# Designing a minibinder for a Bacteroidota cAMP-binding domain

The target is a cAMP-binding domain from Bacteroidota, of the kind found in CRP or the regulatory subunits of cAMP-dependent protein kinases.

Target sequence: MFAVINDYVSRCANFSPDDLAVFNRLLKAKSVKRKQLLLRQGEVCDFEAYIVKGCIRTYYIDENGSEVILQFAVEDWWVSDIGSFHEHKPSLLYIEAMEDSELLTLNPSRKEELLAKVPKFERVFRLMVQRHLSALEHRLIRTIAQTAEERYLEFVRQYPKIVLRVPQHYIASYLGMTPEFLSKVRKRLATRKD

Starting binder sequence: MSEEESEEDREMKKKAEELLEEFREALSKVDGGNVSKTLLVMYEFLRKLQAAERKEKDGTLFRHLSQLMRKDPRFRSFFERVN

This is the structural model for those sequences.
């Protein structure tokens, strides 16, 4: 269970076996079932979760009652409501397992203990948040600069495992298009028109 | 092309200017370097872009927005590591 997360953090900084032992002791394993919510709107998010196995979506419900998907996360990613976690305020978001998932979690007090005992983990969490920011910045630029077809092709190229694991209407929501329009885009691309 | 600017094109340029100003204003309320709050503002802006695209459908709005953001030193500076 800890091998994959220990590999992740070791890509961020050098850790001794003792450092990793402290880290592993402070993690809490959590199994969640497909469609189980990890976070509901109005709750304070008390976790930062590393995905050992599975697929998680983060979304909110807009004024019209529609689910608007902000993020898909799969193995080797972290999921949380960063604002709610750090500020201890109610979340506006839902975090839901799209399939049976295995997670390793830190709550605020265990994260503080980790940072006190092994300060090098500050770099790990900084890089984690920077990775999320970079991904969102690229997504904003692509949304502005690319056609719907280009966004779908880029999504498939970057996240081939997600394409196979989530319903197409969630992908449409993520890309900012209707399911009907995405279906038309996919049909055109399948015919390979130049 | 440039000699025949349509009323619809001018309307889309105005809408792009309005969206960018809203984004600029939201960013101005965030402490510099607060990555978490910056992420939230960027998620809200993304939501507005997706809603606008569903209504407009021809890409003219986003072409104007792209041009405005690339030429604005304040936004270029803010997004410099992406571009």
């Amino acid at each position: 269970m800890f091998a994959v997360i220990n590999d992740y953090v070791s890509r961020c900084a050098n850790f001794s076996p003792d450092d990793l032992a402290v880290f592993n002791r402070l993690l809490k394993a959590k199994s969640v079932k497909r469609k189980q919510l990890l976070l509901r709107q109005g709750e304070v998010c008390d976790f930062e979760a590393y995905i050992v196995k599975g697929c998680i979506r983060t979304y909110y419900i807009d004024e019209n009652g529609s689910e608007v998907i902000l993020q898909f996360a799969v193995e080797d990613w972290w999921v949380s409501d960063i604002g709610s976690f750090h500020e201890h305020k109610p979340s506006l978001l839902y975090i839901e397992a799209m399939e049976d998932s295995e997670l390793l979690t830190l709550n605020p007090s265990r994260k503080e203990e980790l940072l006190a005992k092994v300060p090098k983990f500050e770099r790990v969490f900084r890089l984690m948040v920077q990775r999320h920011l970079s991904a969102l910045e690229h997504r904003l630029i692509r949304t502005i600069a690319q056609t719907a077809e280009e966004r779908y092709l880029e999504f498939v190229r970057q996240y081939p495992k997600i394409v196979l694991r989530v319903p197409q209407h969630y992908i449409a929501s993520y890309l900012g298009m209707t399911p009907e329009f995405l279906s038309k885009v996919r049909k055109r691309l399948a015919t390979r028109k130049d | 092309m440039s000699e025949e600017e349509s009323e619809e094109d001018r309307e889309m340029k105005k809408k792009a200017e309005e969206l960018l100003e809203e984004f600029r204003e939201a960013l101005s309320k965030v402490d510099g370097g607060n990555v978490s709050k910056t992420l939230l503002v960027m998620y809200e802006f993304l939501r507005k872009l997706q809603a606008a695209e569903r209504k407009e459908k021809d890409g003219t709005l986003f072409r104007h927005l792209s041009q405005l953001m690339r030429k604005d030193p304040r936004f270029r500076s803010f997004f410099e590591r992406v571009n």

All structures and binding outcomes here are computational predictions, and none has been measured.

1. What does Ser36Ile do to the starting binder? Predicted binding is about the same. Ser36, in helix 2, only grazes the target's Ile82 and His86, while isoleucine rests against His86. Elsewhere, the binder's Leu65 loses contact with the target's Ile144, which may cancel any gain. The starting design remains the current lead.

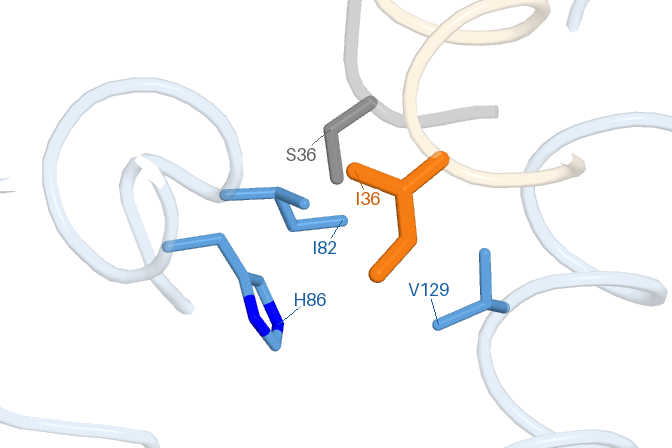
Ser36Ile near the target's Ile82, His86 and Val129, with the old side chain in gray, the new one in orange and target residues in blue. Throughout, dashed lines are the polar contacts of just the one model drawn; a bond that most other predictions lack is treated as absent in the text.

2. How does Ser36Phe + Phe62Trp + Arg70Phe fare? This candidate is predicted to bind much worse and is dropped. In the current lead, helix 3's Phe62 lies against the target's Thr143 and Ile144, while Ser36 and Arg70 hardly reach the target. Three large aromatic replacements might crowd the interface, but with no reliable model of the new complex, the cause stays open.

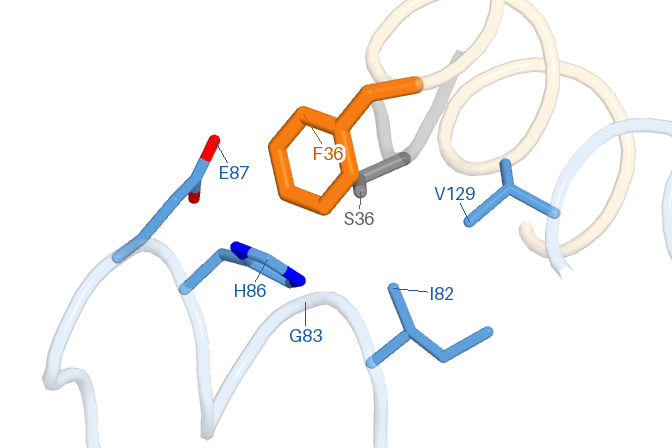
Ser36Phe beside the target's Ile82, His86, Glu87 and Val129.

3. What happens with Leu49Phe + Glu53Asp? The pair is predicted to bind much worse, so the current lead stands. In helix 2, Leu49 touches the target's Ile144, and Glu53 forms a salt bridge with its Arg151. Phenylalanine adds bulk and aspartate shortens the acid's reach, but the candidate's placement on the target is too uncertain to blame either.

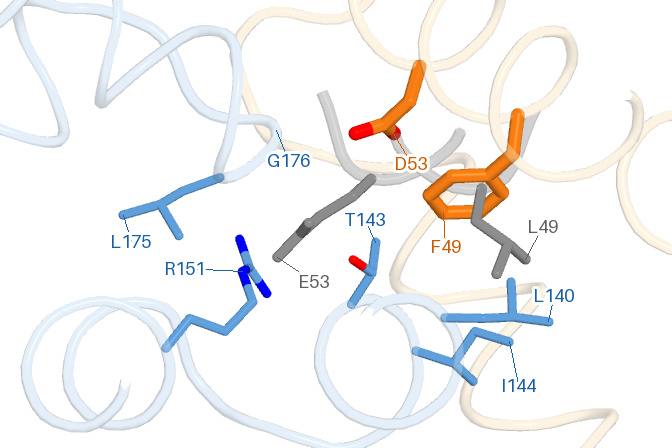
Leu49Phe + Glu53Asp with the target's Thr143, Ile144 and Arg151.

4. Where does Gln50Arg + Phe62Gly + Arg81Thr leave the design? It is predicted to bind worse and is set aside. The original residues supply, respectively, a hydrogen bond to the backbone of the target's Tyr174, packing against its Thr143 and Ile144, and a salt bridge to its Glu137. Glycine removes a side chain and tends to destabilize helices, though no dependable bound structure emerges to test that explanation.

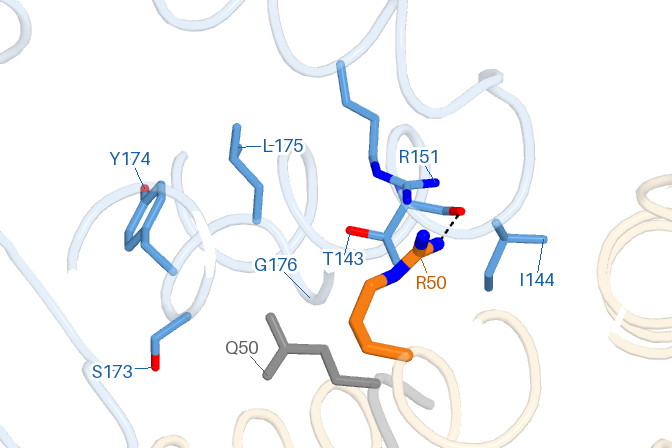
Gln50Arg near the target's Ser173, Tyr174, Leu175 and Gly176.

5. Does Leu65Ile change the picture? The binder is predicted to bind worse, and Leu65 stays. Both side chains touch the target's Ile144 from helix 3, so the contacts do not explain the decline. Isoleucine branches closer to the backbone and may suit this helix less well.

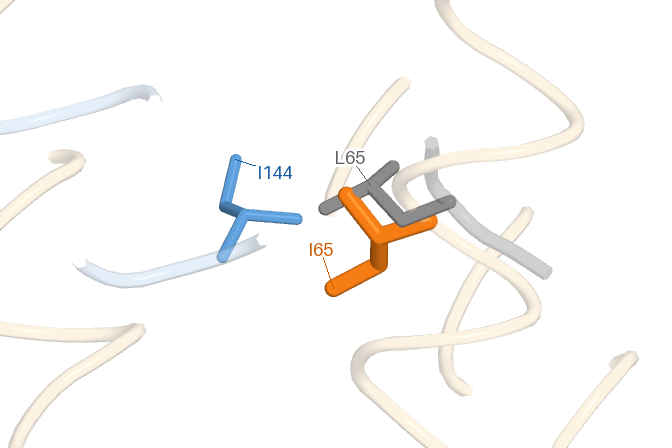
Leu65Ile next to the target's Ile144.

6. What about Glu53Gln? This candidate is predicted to bind better and becomes the current lead. Glutamine gives up the salt bridge to the target's Arg151 and settles against its Gly176, while the binder's neighboring Arg54 gains a salt bridge to the target's Asp62. A neutral amide may be easier to tuck against the target than a charged acid, or the benefit may come through Arg54.

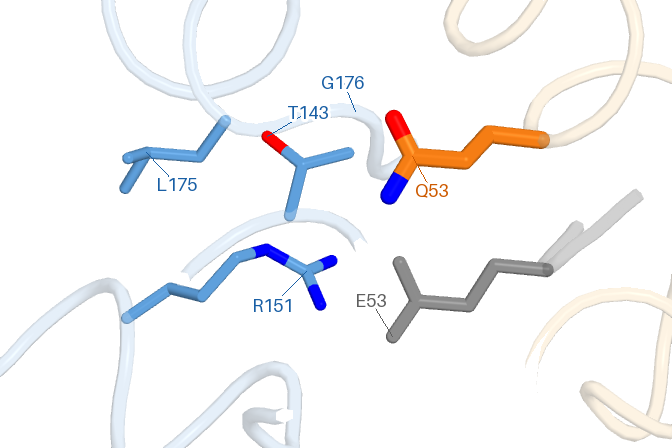
Glu53Gln with the target's Arg151, Leu175 and Gly176.

7. How does the current lead respond to Arg54Tyr + Phe79Leu? It is predicted to bind much worse, and neither replacement is kept. Arg54 hydrogen-bonds to the target's Tyr60, touches its Val68 and pairs with its Asp62, whereas uncharged tyrosine merely brushes the target's Ser173. In helix 4, leucine fails to hold Phe79's contact with the target's Ile141. Either loss could matter.

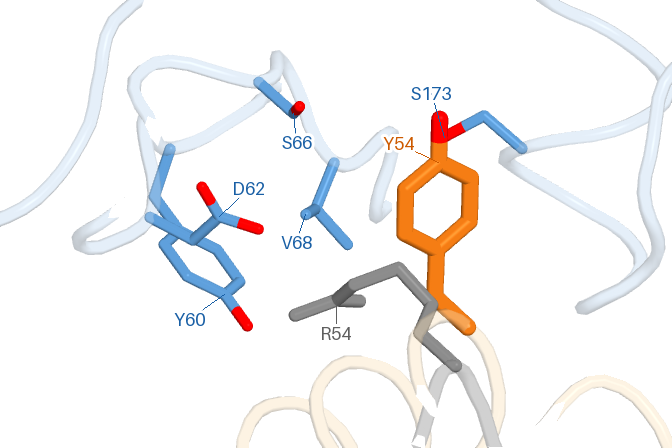
Arg54Tyr among the target's Tyr60, Asp62, Val68 and Ser173.

8. What comes of Leu40Glu + Arg47Met? The design is predicted to bind better, and both replacements carry forward. Methionine keeps Arg47's contacts with the target's Tyr60 and Leu70, though not Leu92, and plausibly suits this nonpolar strand surface by bringing no charge. The binder's Gln50 also gains a hydrogen bond to Tyr60. Position 40 trades packing on the target's Ile82 and Gly83 for a place near its like-charged Glu87, so the individual contributions are unclear.

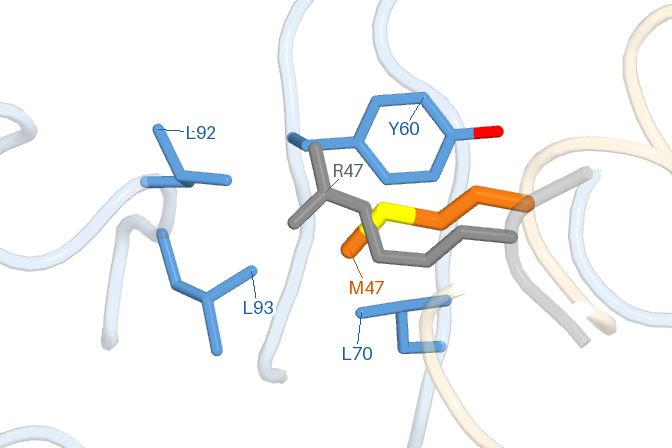
Arg47Met against the target's Tyr60, Leu70, Leu92 and Leu93.

9. What is the effect of Leu39Val + Phe78Leu? With two smaller side chains, the candidate is predicted to bind better and takes over as the current lead. Val39 still meets the target's His132 and Leu133 but no longer reaches its Leu136. In helix 4, Leu78 preserves the contact with the target's Ile141 and adds one with its Glu137. Less bulk may let the helices sit together more comfortably, although neither replacement is tested alone.

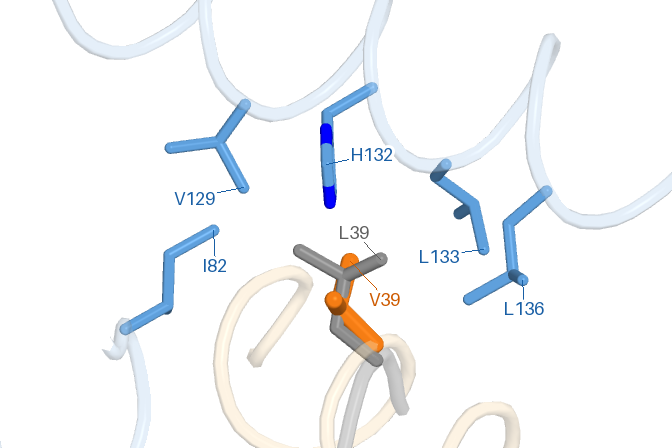
Leu39Val facing the target's His132, Leu133 and Leu136.

10. How does Glu40Phe + Leu65Asp compare? It is predicted to bind much worse and goes no further. Phe40 reaches the target's Leu92 and removes the repulsion with its Glu87, but forfeits Glu40's salt bridge to its Lys89. The binder's Lys37 also loses its pairing with Glu87. Meanwhile, Asp65 lets go of the target's Ile144, probably because a short acid is a poor partner for a hydrocarbon side chain.

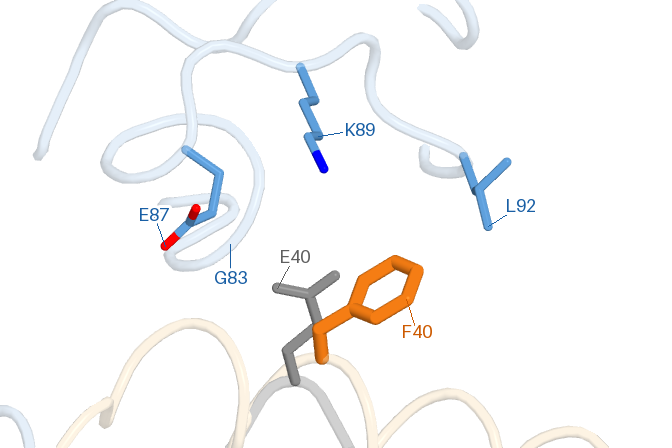
Glu40Phe near the target's Gly83, Glu87, Lys89 and Leu92.

11. What does Tyr43Phe do? Removing this single hydroxyl gives a design predicted to bind worse, so tyrosine is retained. Either ring lies against the target's Leu70 and Leu136, but only tyrosine hydrogen-bonds to its Gln71 and His132. New contacts, including one to the target's Leu93, apparently fail to compensate. The hydroxyl likely helps anchor helix 2, although other contacts shift too.

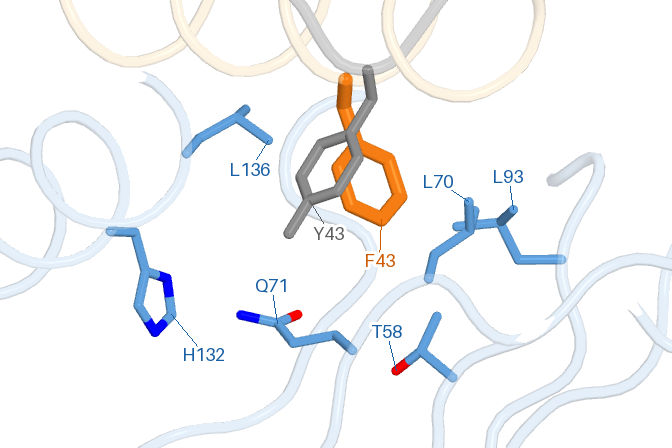
Tyr43Phe among the target's Leu70, Gln71, Leu93, His132 and Leu136.

12. What follows from Arg54Ser + Ser66Leu + Phe79Gln? The trio is predicted to bind much worse, leaving the current lead in place. Leu66 packs more fully than serine against the target's Ile144 and Ala145. However, Ser54 loses the salt bridge to the target's Asp62, and Gln79 slips away from its Ile141. As in candidate 7, positions 54 and 79 change together, suggesting that at least one is important.

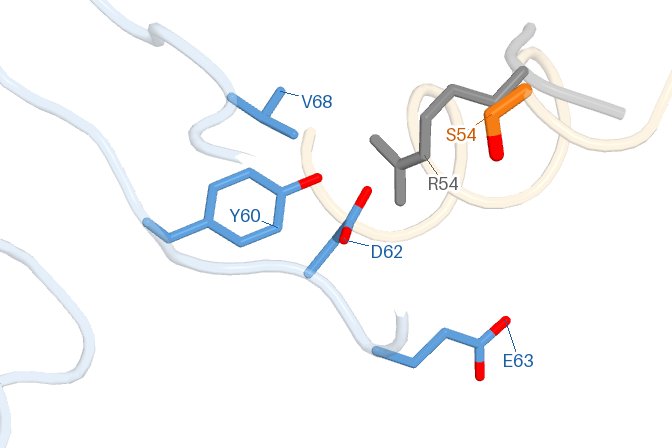
Arg54Ser with the target's Tyr60, Asp62, Glu63 and Val68.

13. How does Lys37Glu + Leu46His + Met47Gln turn out? This combination is predicted to bind much worse and is discarded. Reversing the charge at position 37 turns a salt bridge with the target's Glu87 into a repulsion. His46 keeps the target's Arg139 but loses its Leu140, and Gln47 keeps its Tyr60 but loses its Leu70. Polar side chains probably match these leucines poorly, though any of the three replacements could contribute.

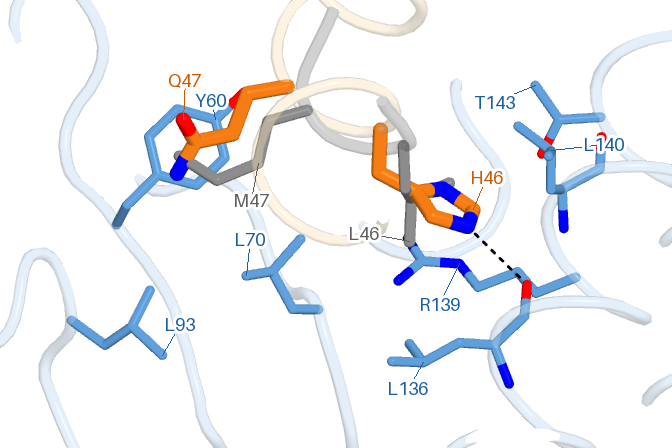
Leu46His + Met47Gln near the target's Tyr60, Leu70, Arg139 and Leu140.

14. And Val35Asp + Met42Ser + Arg81Glu? The candidate is predicted to bind better, making it the current lead. Asp35 retains only the target's Leu133, losing Val129 and Gln130, and Ser42 retains only its Leu136, losing Leu133, Glu137 and Leu140. Glu81 swaps a salt bridge with the target's Glu137 for a hydrogen bond to its His138. The binder's Phe79 and Val82 newly reach the target's Ala145 and Arg142, respectively, so a better-seated helix 4 may outweigh the lost packing. No single replacement can be credited.

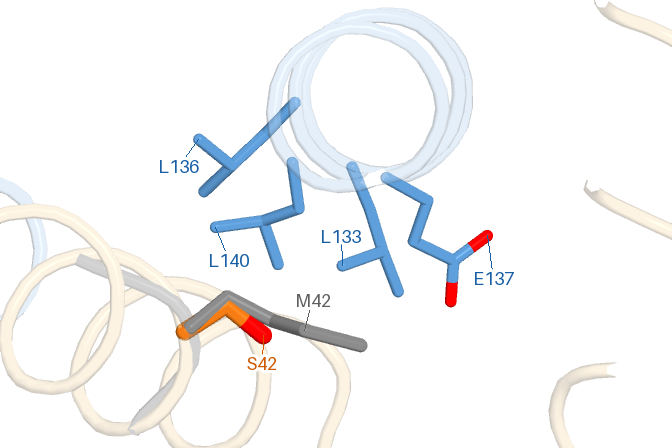
Met42Ser facing the target's Leu133, Leu136, Glu137 and Leu140.

15. What does Arg54Lys + Val82Leu bring? Predicted binding is essentially unchanged, and the current lead stays. Lysine preserves the salt bridge to the target's Asp62 but not the one to its Glu63. Leu82 holds the target's Ile141 while losing its His138 and Arg142. New contacts from the binder's Gln50 to the target's Val68 and Ile69 may offset these losses.

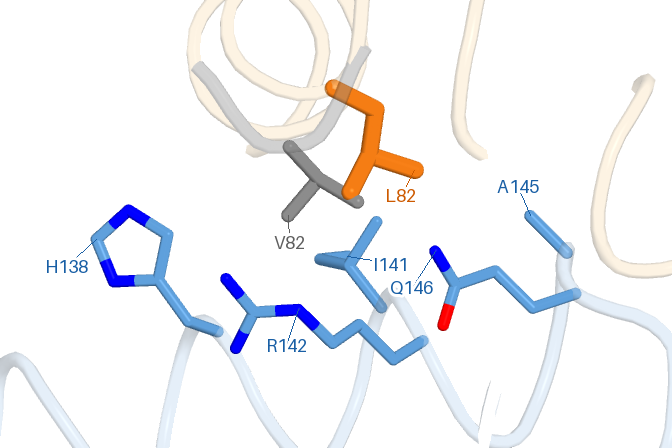
Val82Leu beside the target's His138, Ile141 and Arg142.

The best design overall is candidate 14, which carries Val35Asp + Leu39Val + Leu40Glu + Met42Ser + Arg47Met + Glu53Gln + Phe78Leu + Arg81Glu. It is predicted to bind much better than the starting design, with a confidently modelled interface.

Final binder sequence: MSEEESEEDREMKKKAEELLEEFREALSKVDGGNDSKTVEVSYEFLMKLQAAQRKEKDGTLFRHLSQLMRKDPRFRSLFEEVN

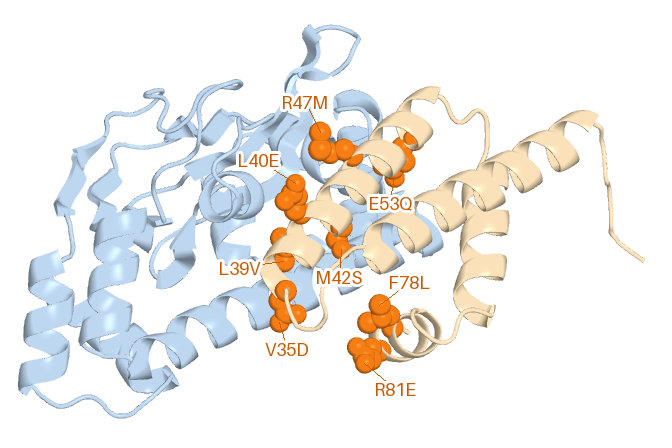
The final complex, with the target in pale blue, the binder in pale orange and side chains that differ from the start as orange spheres.

The predictions favor nonpolar coverage of the target's helical surface from Leu133 to Ile144. The binder's Val39 meets Leu133, Phe45 and Leu46 cover Leu140, Leu78, Phe79 and Val82 surround Ile141, and Leu49, Phe62, Leu65 and Met69 gather at Ile144. Met47 extends this packing to the target's Tyr60 and Leu70. Bigger is not always favored, since improvements include smaller residues at binder positions 39, 42 and 78.

Among polar positions, the single replacements support tyrosine at 43, which bonds to the target's His132, and neutral glutamine at 53. Grouped replacements point more tentatively to positive charges at binder positions 37 and 54, facing the target's Glu87 and Asp62, and to glutamates at 40 and 81, facing its Lys89 and His138.

The predictions argue against removing the hydroxyl of the binder's Tyr43 or putting isoleucine at 65. Combinations that add several aromatics at once, make positions 46, 47 or 65 polar, or remove both the charge at 54 and the ring at 79 are also disfavored.